Researcher: The target is a C2 domain-containing protein from the plant order Caryophyllales, and the binder is a 79-residue minibinder.

Target sequence: MHPQYSQQRMLEINVISAEDLRINGRPIKNNAIAHVRLNNDTEVASTRVDKNGGSYPLWNDKIDLKFPCNAKEIIVQVCCDNNLIGQTIIPAKDIIEDYIPSSYLHLLSYRLRDRQSRRNGIINLSIRVRDC

Starting binder: MSDLLELSEEELIRRFEIAISVIREEVGDPDASIAFIANEKGNKVTVYAKTPSGTVDATLKIKSEDGKIPWPVPLDLLN

Here is the predicted structure of the unmutated complex.
């Protein structure tokens, strides 16, 4: 019998696409990238830079993050050429509920907002929690 | 009907992308954040729309009114 040394949770995230990304009121030309992190951890996972989608990037990039039990928020930031375009905050409780099995797939289409909380695009992603 | 169509993650994503603008219009909030929660087989789904006034269950808003595209049945999230 193997002892259980750790019940490690992982986030499997597919960063699918974003929509209607703007800088200074104009559609971005290209080079969108998304960064995903937890607010209590310095670990950041990022997509490839999208070279073809303009203001409607399509990544379909799968990333994994450790999901510790004290994590409260998943933060998704979308940037273009090192400029923040917008971000969204996904409360961890939205992904982990006592009544929802951890293996269920969460498909999210969330409003991105800039530093002044103004609408700037939409992020589309999926999240699945894995117990390893 | 006990035999539900099993949907791949790819098919769920495709249906999600079709549905999200309809759901935002139906809840009357273009800023709504939309969440699908699908079981492992992808054949049962619950849909939530998050608005400034709260989170609403939007599962019934994705059912086809004309019957052309079958959607997964809602999950029972309470036992």
């Amino acid at each position: 019998m193997h002892p259980q040394y750790s019940q490690q949770r992982m986030l499997e995230i597919n960063v699918i696409s974003a929509e209607d990304l703007r800088i200074n009121g104009r559609p971005i030309k290209n080079n969108a990238i998304a960064h995903v992190r937890l607010n209590n951890d310095t670990e950041v996972a990022s997509t490839r830079v999208d070279k073809n989608g303009g203001s409607y990037p399509l990544w379909n990039d799968k990333i994994d993050l450790k999901f510790p039990c004290n994590a409260k928020e998943i933060i998704v930031q979308v940037c273009c050429d090192n400029n923040l375009i917008g971000q969204t905050i996904i409360p961890a409780k939205d992904i982990i509920e006592d009544y929802i099995p951890s293996s269920y797939l969460h498909l999210l289409s969330y409003r991105l907002r800039d530093r002044q909380s103004r609408r700037n695009g939409i992020i589309n992603l999926s999240i699945r929690v894995r117990d390893c | 009907m006990s035999d539900l169509l099993e949907l791949s993650e790819e098919e769920l994503i495709r249906r999600f992308e079709i549905a999200i603008s309809v759901i935002r219009e139906e809840v009357g909030d273009p800023d709504a954040s939309i969440a699908f929660i699908a079981n492992e087989k992808g054949n049962k789904v619950t849909v939530y729309a998050k608005t400034p006034s709260g989170t609403v269950d939007a599962t019934l808003k994705i059912k086809s009114e004309d019957g052309k595209i079958p959607w997964p049945v809602p999950l029972d999230l309470l036992n």

Where do they meet?

Modeller: Along the target strand from Leu105 to Arg111, which pairs with the binder's first strand while the binder's first helix lies alongside. All structures are computed, and each effect comes from comparing predicted interface scores rather than from measurement.

Researcher: With the starting design as the baseline, what does Leu12Met + Phe16Val + Ser33Leu do?

Modeller: It is predicted to bind far worse, with no reliable pose. The binder's Phe16 covers target Leu107, Leu108 and Ser109, a reach valine probably lacks. Leucine also removes the hydroxyl of Ser33, which hydrogen-bonds to the target's Arg111 backbone.

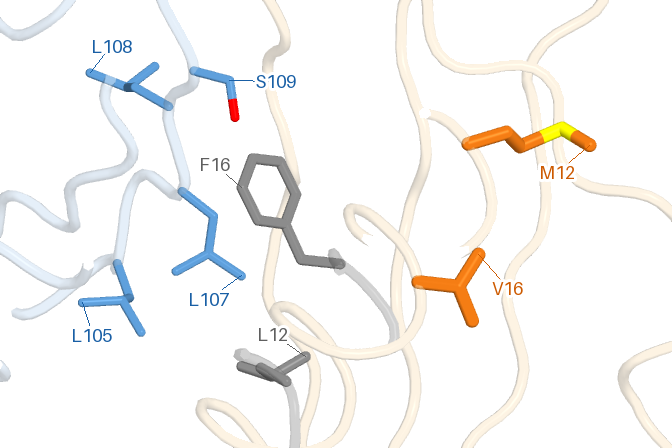
Phe16Val and Leu12Met near target Leu105 and Leu107, with old side chains gray, new ones orange and target residues blue. Only one of the repeated predictions is pictured each time, with dashes for its possible hydrogen bonds; the discussion ignores those that don't recur across predictions.

Researcher: And Glu6Asp + Ala38Leu + Asn39Val?

Modeller: The modelled interaction gets much weaker, and placement is uncertain. In the baseline, Ala38 pairs with the backbone of target Leu105 and Asn39 rests against target Tyr104. Leucine may crowd this end of the strand.

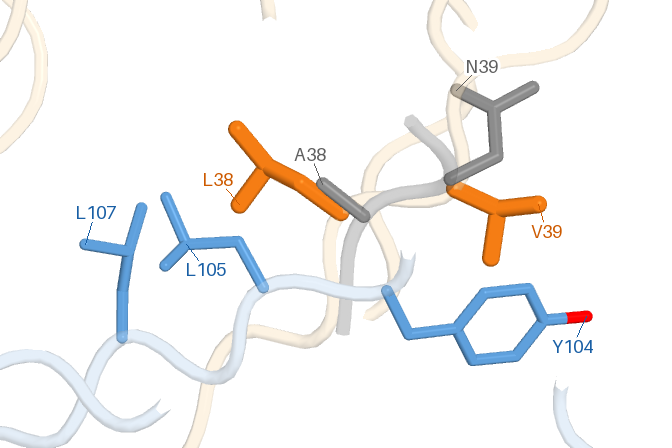
Ala38Leu and Asn39Val beside target Tyr104, Leu105 and Leu107.

Researcher: What about Glu17His + Arg24Gln + Ala38Val?

Modeller: That is inferior by the score. Val38 keeps the backbone pairing, but the shorter Gln24 loses arginine's hydrogen bonds to target Ser109, a plausible cost. Salt bridges to target Arg111 and Arg128 also disappear.

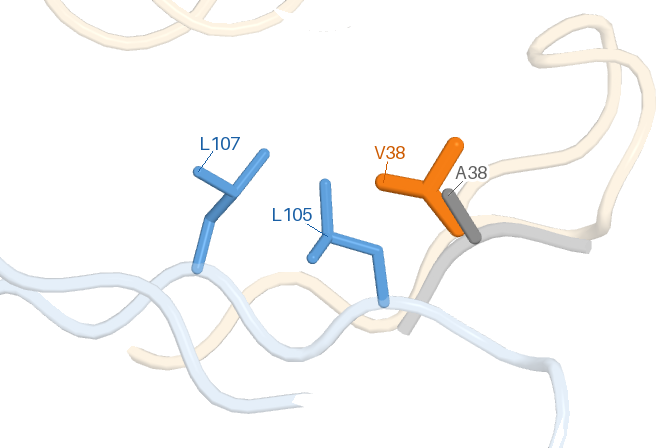
Ala38Val beside target Leu105 and Leu107.

Researcher: How does Leu12Ile + Ser33Glu + Ala38Val fare?

Modeller: It is predicted to destabilize the complex greatly. The binder adopts another pose, where none of these residues holds a steady contact. Glutamate may fit poorly where the small Ser33 sits against target Tyr110.

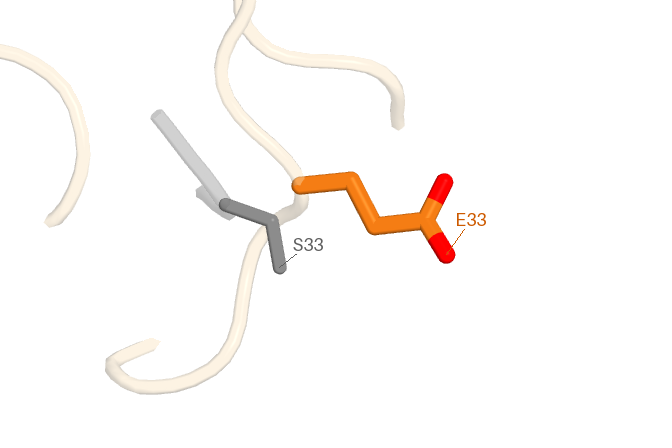
Ser33Glu, with no target residue close enough to draw.

Researcher: Take Glu9Met + Leu12Met + Lys50His.

Modeller: This variant is far inferior by the score and has no dependable pose. The edits remove the charges that link binder Glu9 to target Arg128 and binder Lys50 to target Asp94, which may help anchor the complex.

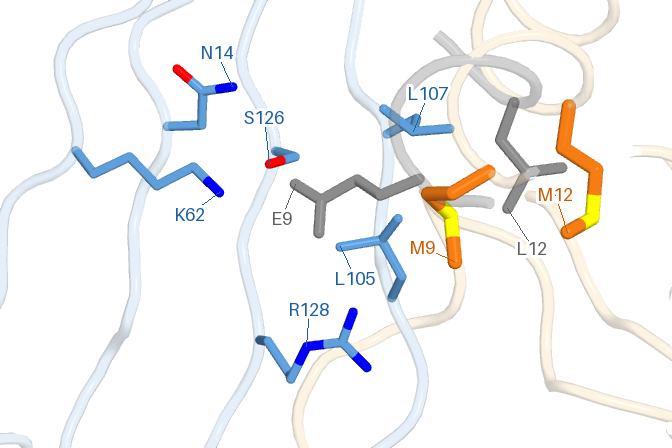
Glu9Met and Leu12Met on the earlier pose, near target Leu105, Leu107 and Arg128.

Researcher: What happens with Phe16Val + Ile37Thr + Ala38Tyr?

Modeller: Predicted binding is much worse, with the arrangement unresolved. The binder's Ile37 nestles among target Ile100, Tyr104 and His106, and threonine offers less nonpolar surface. Losing the ring at 16 or adding one at 38 could also matter.

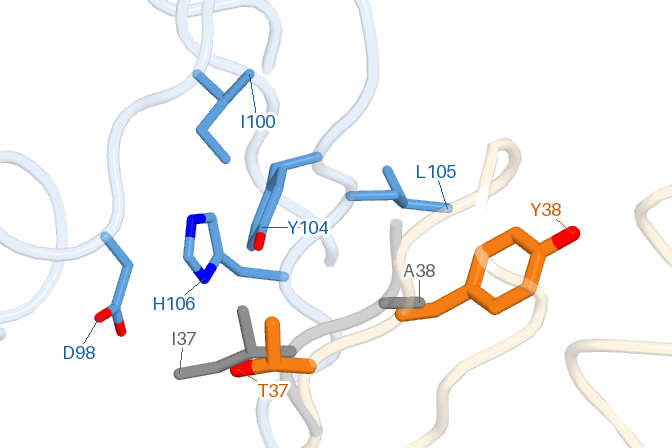
Ile37Thr and Ala38Tyr near target Ile100, Tyr104, Leu105 and His106.

Researcher: And Ile13Leu + Phe36Trp + Leu78Met?

Modeller: The modelled interaction weakens sharply, and no trustworthy pose emerges. The binder's Phe36 meets target Leu107 through both backbone and side chain, so a larger ring might disturb the pairing. Leucine also reshapes the contact between binder Ile13 and target Ile16.

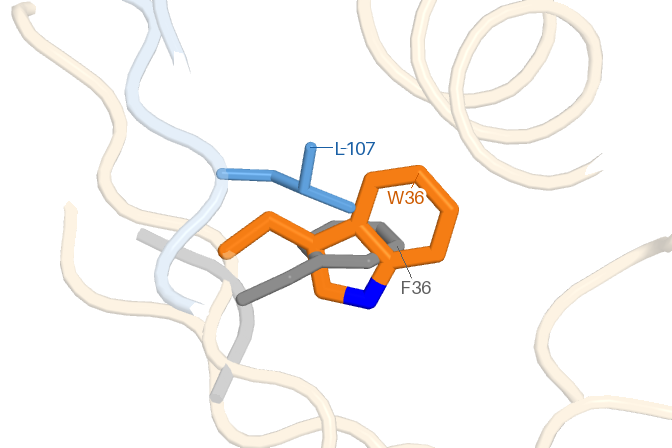
Phe36Trp beside target Leu107.

Researcher: What of Glu17Lys + Glu40Asp + Leu77Arg?

Modeller: It scores as far inferior. Asp40 keeps the hydrogen bond to target Ser103 but loses the packing, Arg77 gives up a light touch on target Tyr99 and Ile100, and binder Ser33 releases the target's Arg111 backbone. These modest changes don't fully explain the drop.

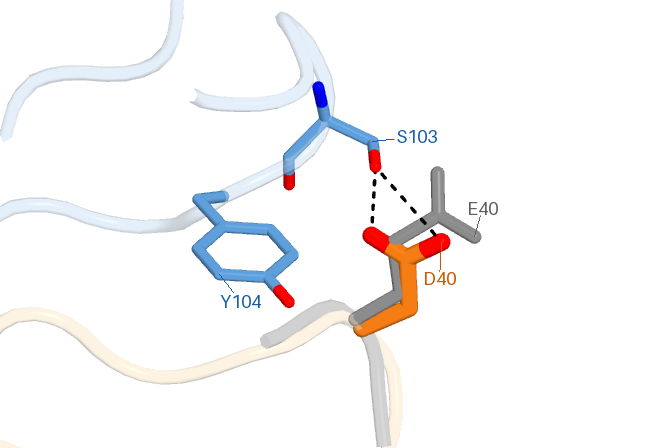
Glu40Asp beside target Ser103 and Tyr104.

Researcher: Suppose we make Leu12Met + Arg24Gly + Leu77Glu.

Modeller: Strong destabilization is predicted, with no settled pose. Glycine removes the side chain that hydrogen-bonds to target Ser109, and it may also loosen the binder's helix.

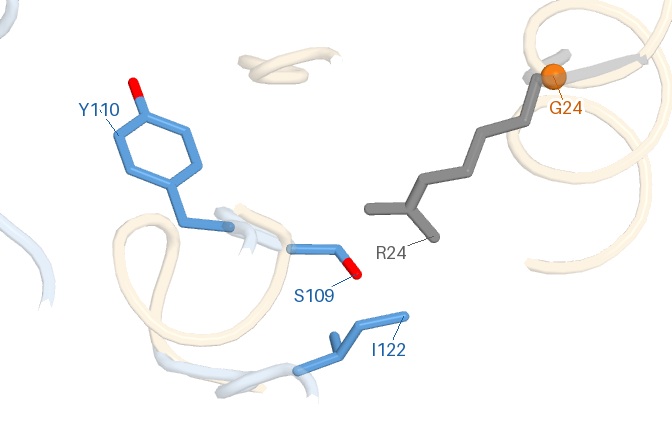
Arg24Gly on the earlier pose, near target Ser109, Tyr110 and Ile122.

Researcher: How about Ile13Phe + Glu17Asp + Phe36Leu?

Modeller: It is predicted to bind much worse. Phe13 reaches beyond target Ile16 to Leu107, Asn124 and Leu125, and Leu36 retains the old contacts. Asp17 loses a marginal contact and binder Glu9 its salt bridge, but the cause is unclear.

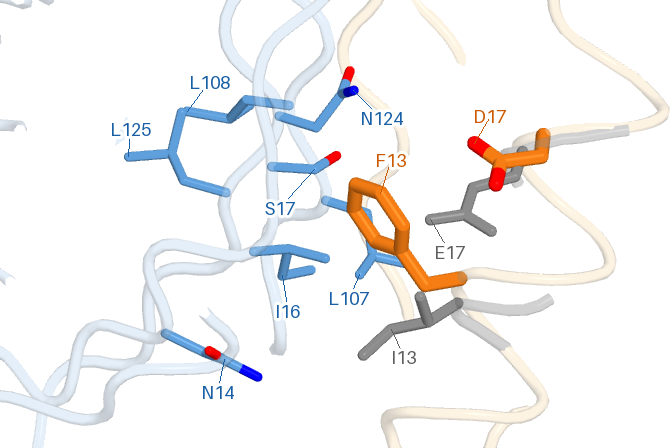
Ile13Phe and Glu17Asp near target Ile16, Ser17, Leu107 and Asn124.

Researcher: And Ile20Ala + Ile37Lys + Asn39Val?

Modeller: The modelled interaction becomes far weaker, leaving the pose in doubt. Alanine shrinks the side chain lying against target Ser109, while lysine brings charge to the largely nonpolar patch around target Ile100 and Tyr104. Either could be costly.

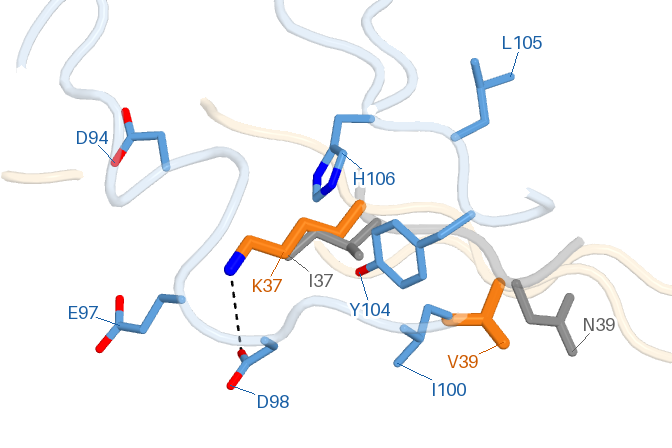
Ile37Lys and Asn39Val near target Ile100, Tyr104 and His106.

Researcher: What does Ala38Val + Thr46Arg + Lys50Arg give?

Modeller: It is predicted to bind better, and all three edits enter the baseline. Arg50 preserves the salt bridge to target Asp94, lies snugly against it and adds a hydrogen bond to target Tyr110. Its broad guanidinium group may explain the gain, though no variant isolates it. Val38 pairs as before, and Arg46 makes no lasting contact.

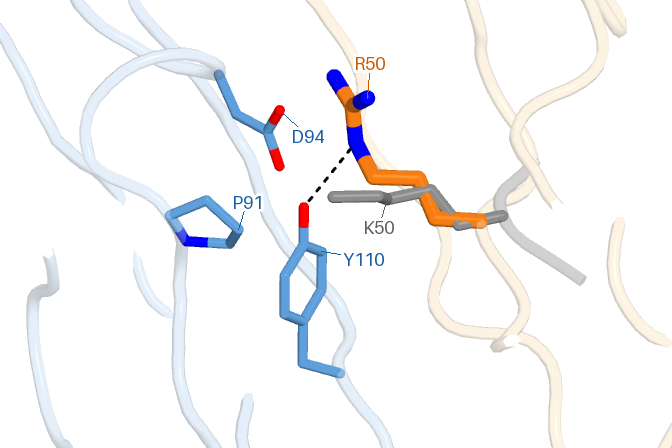
Lys50Arg near target Pro91, Asp94 and Tyr110.

Researcher: From there, Arg24Trp + Ala32Glu + Ala35Val?

Modeller: That is far inferior by the score. New contacts do form: Trp24 and Glu32 reach target Arg111, and Val35 meets target Asp94. However, hydrogen bonds from the binder to the target's Ser109 backbone, Arg111 backbone and Tyr110 are lost, which may outweigh them.

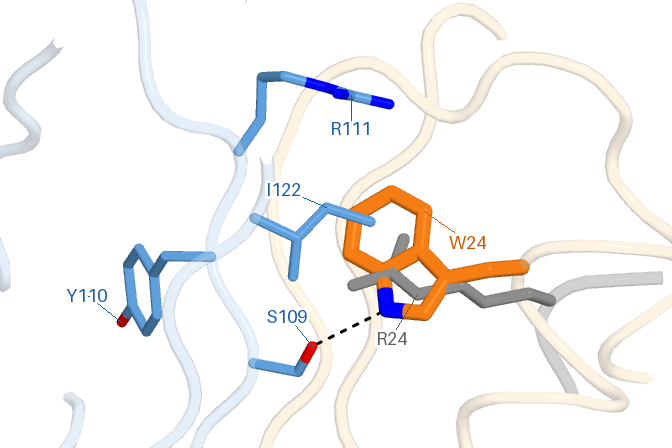
Arg24Trp near target Ser109, Arg111 and Ile122.

Researcher: And Phe16Leu + Ala35Ser + Arg50Lys?

Modeller: The complex is predicted to be greatly destabilized. Leu16 only grazes target Leu107, where phenylalanine covered the strand, and binder Ile20 slips off target Ser109. Lys50 keeps the salt bridge but not the hydrogen bond to target Tyr110. Thinner helix packing seems a likely contributor.

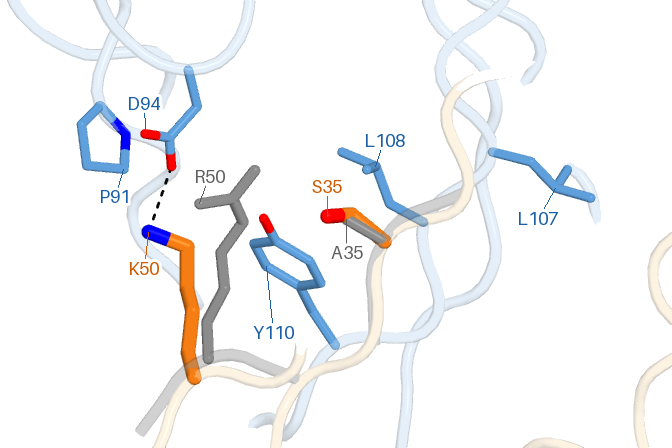
Arg50Lys and Ala35Ser near target Asp94, Leu108 and Tyr110.

Researcher: What about Asp31Asn + Glu40Leu + Leu75Ser?

Modeller: The modelled interaction gets much weaker and the pose shifts. Neutral Asn31 cannot form aspartate's salt bridges to target Arg113 and Arg119. Leu40 and Ser75 lose contact with target Ser103 and Tyr104, so both ends of the interface seem to loosen.

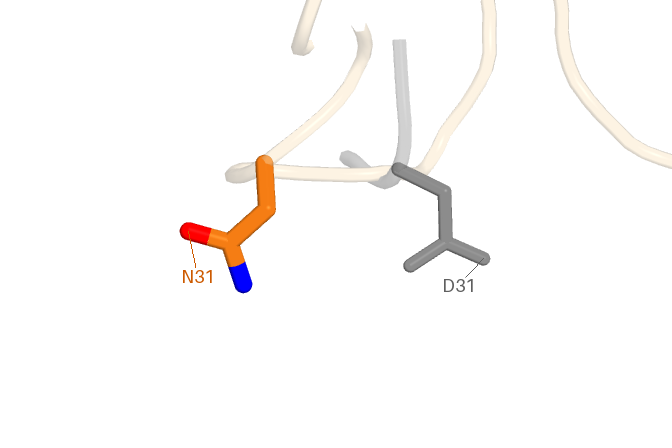
Asp31Asn, with no target residue near enough to show.

Researcher: Consider Ala32Leu + Ile34Arg + Asn39Gln.

Modeller: It is predicted to bind far worse, without a credible pose. The binder's Ile34 pairs with the backbone of target Ser109. Arginine could do likewise in principle, but may disrupt the binder's own packing or be repelled by nearby target Arg111.

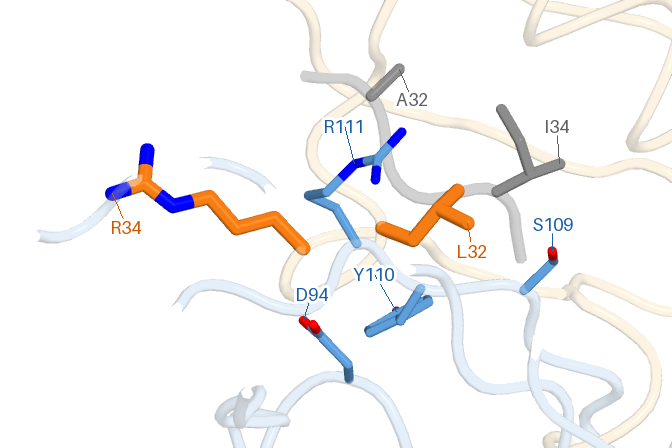
Ile34Arg and Ala32Leu on the earlier pose, near target Ser109, Tyr110 and Arg111.

Researcher: And Ser33Thr + Val73Leu + Asn79Gln?

Modeller: It is about level by the score, so the baseline stays. Thr33 still rests on target Tyr110 but drops the bond to the target's Arg111 backbone, and binder Arg50 and Leu75 lose contacts. Gains such as a salt bridge from binder Arg46 to target Glu97 may compensate.

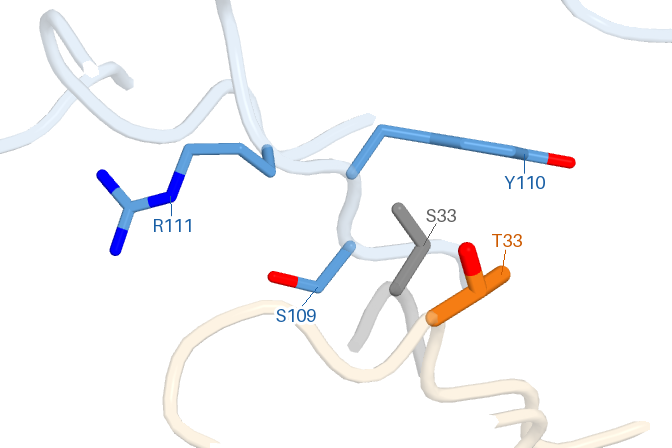
Ser33Thr beside target Ser109, Tyr110 and Arg111.

Researcher: How does Ile20Leu + Ala35Gln + Leu60Ile do?

Modeller: The modelled interaction gets stronger, and this variant becomes the baseline. Where Ala35 only brushed the target, Gln35 hydrogen-bonds to target His106 and the Asp94 backbone and lies against Leu108. Its length and amide plausibly help, though the edits come together. Leu20 keeps contact with target Ser109, Ile60 has no steady contact, and Arg50 loses its bond to target Tyr110.

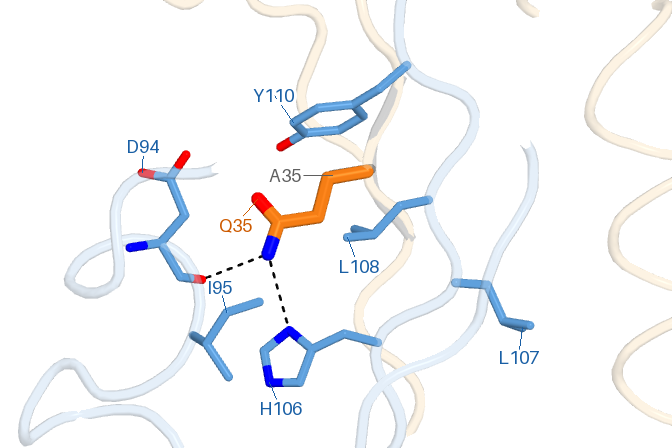
Ala35Gln near target Asp94, His106 and Leu108.

Researcher: And Arg24Glu + Ser33Gln + Leu75Ile?

Modeller: Predicted binding is far worse, with no convincing pose. Glutamate cannot replace Arg24 as a hydrogen-bond donor to target Ser109, and glutamine may be too long beside target Tyr110. Isoleucine also reshapes the side chain facing target Tyr104.

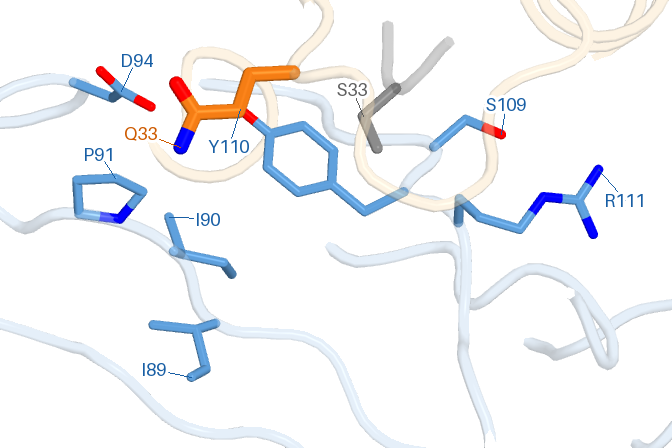
Ser33Gln on the earlier pose, near target Asp94, Tyr110 and Arg111.

Researcher: Which design is best overall?

Modeller: The one carrying Ile20Leu + Ala35Gln + Ala38Val + Thr46Arg + Lys50Arg + Leu60Ile. It is far superior to the start by the score, with a confidently predicted interface.

Final binder: MSDLLELSEEELIRRFEIALSVIREEVGDPDASIQFIVNEKGNKVRVYARTPSGTVDATIKIKSEDGKIPWPVPLDLLN

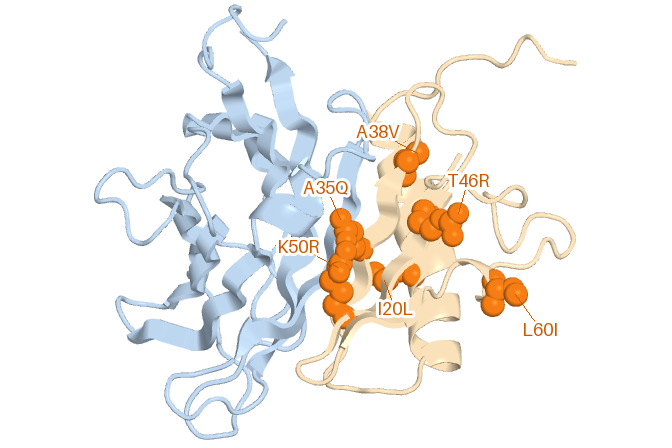
The final complex, with the target pale blue, the binder pale orange and side chains that differ from the start as orange spheres.

Researcher: So what does this target want from a binder?

Modeller: The predictions favor a strand whose positions 34, 36 and 38 pair with the backbone of target Ser109, Leu107 and Leu105. Around it, they favor nonpolar binder side chains: Phe16 over target Leu107 to Ser109, leucine or isoleucine at 20, and Ile37 and Leu75 by target Tyr104.

The favored polar groups on the binder are Arg24 for target Ser109, a small hydroxyl residue at 33, Gln35 for target His106 and the Asp94 backbone, and Glu40 for target Ser103. Binder Asp31 complements target Arg113 and Arg119, and binder Arg50 complements target Asp94.

The predictions disfavor shrinking Phe16, replacing Arg24, long side chains at 33, polar or charged ones at 34 and 37, and anything larger than valine at 38. Extra contacts alone do not ensure a better score, and because every variant combines edits, each of these preferences is an inference.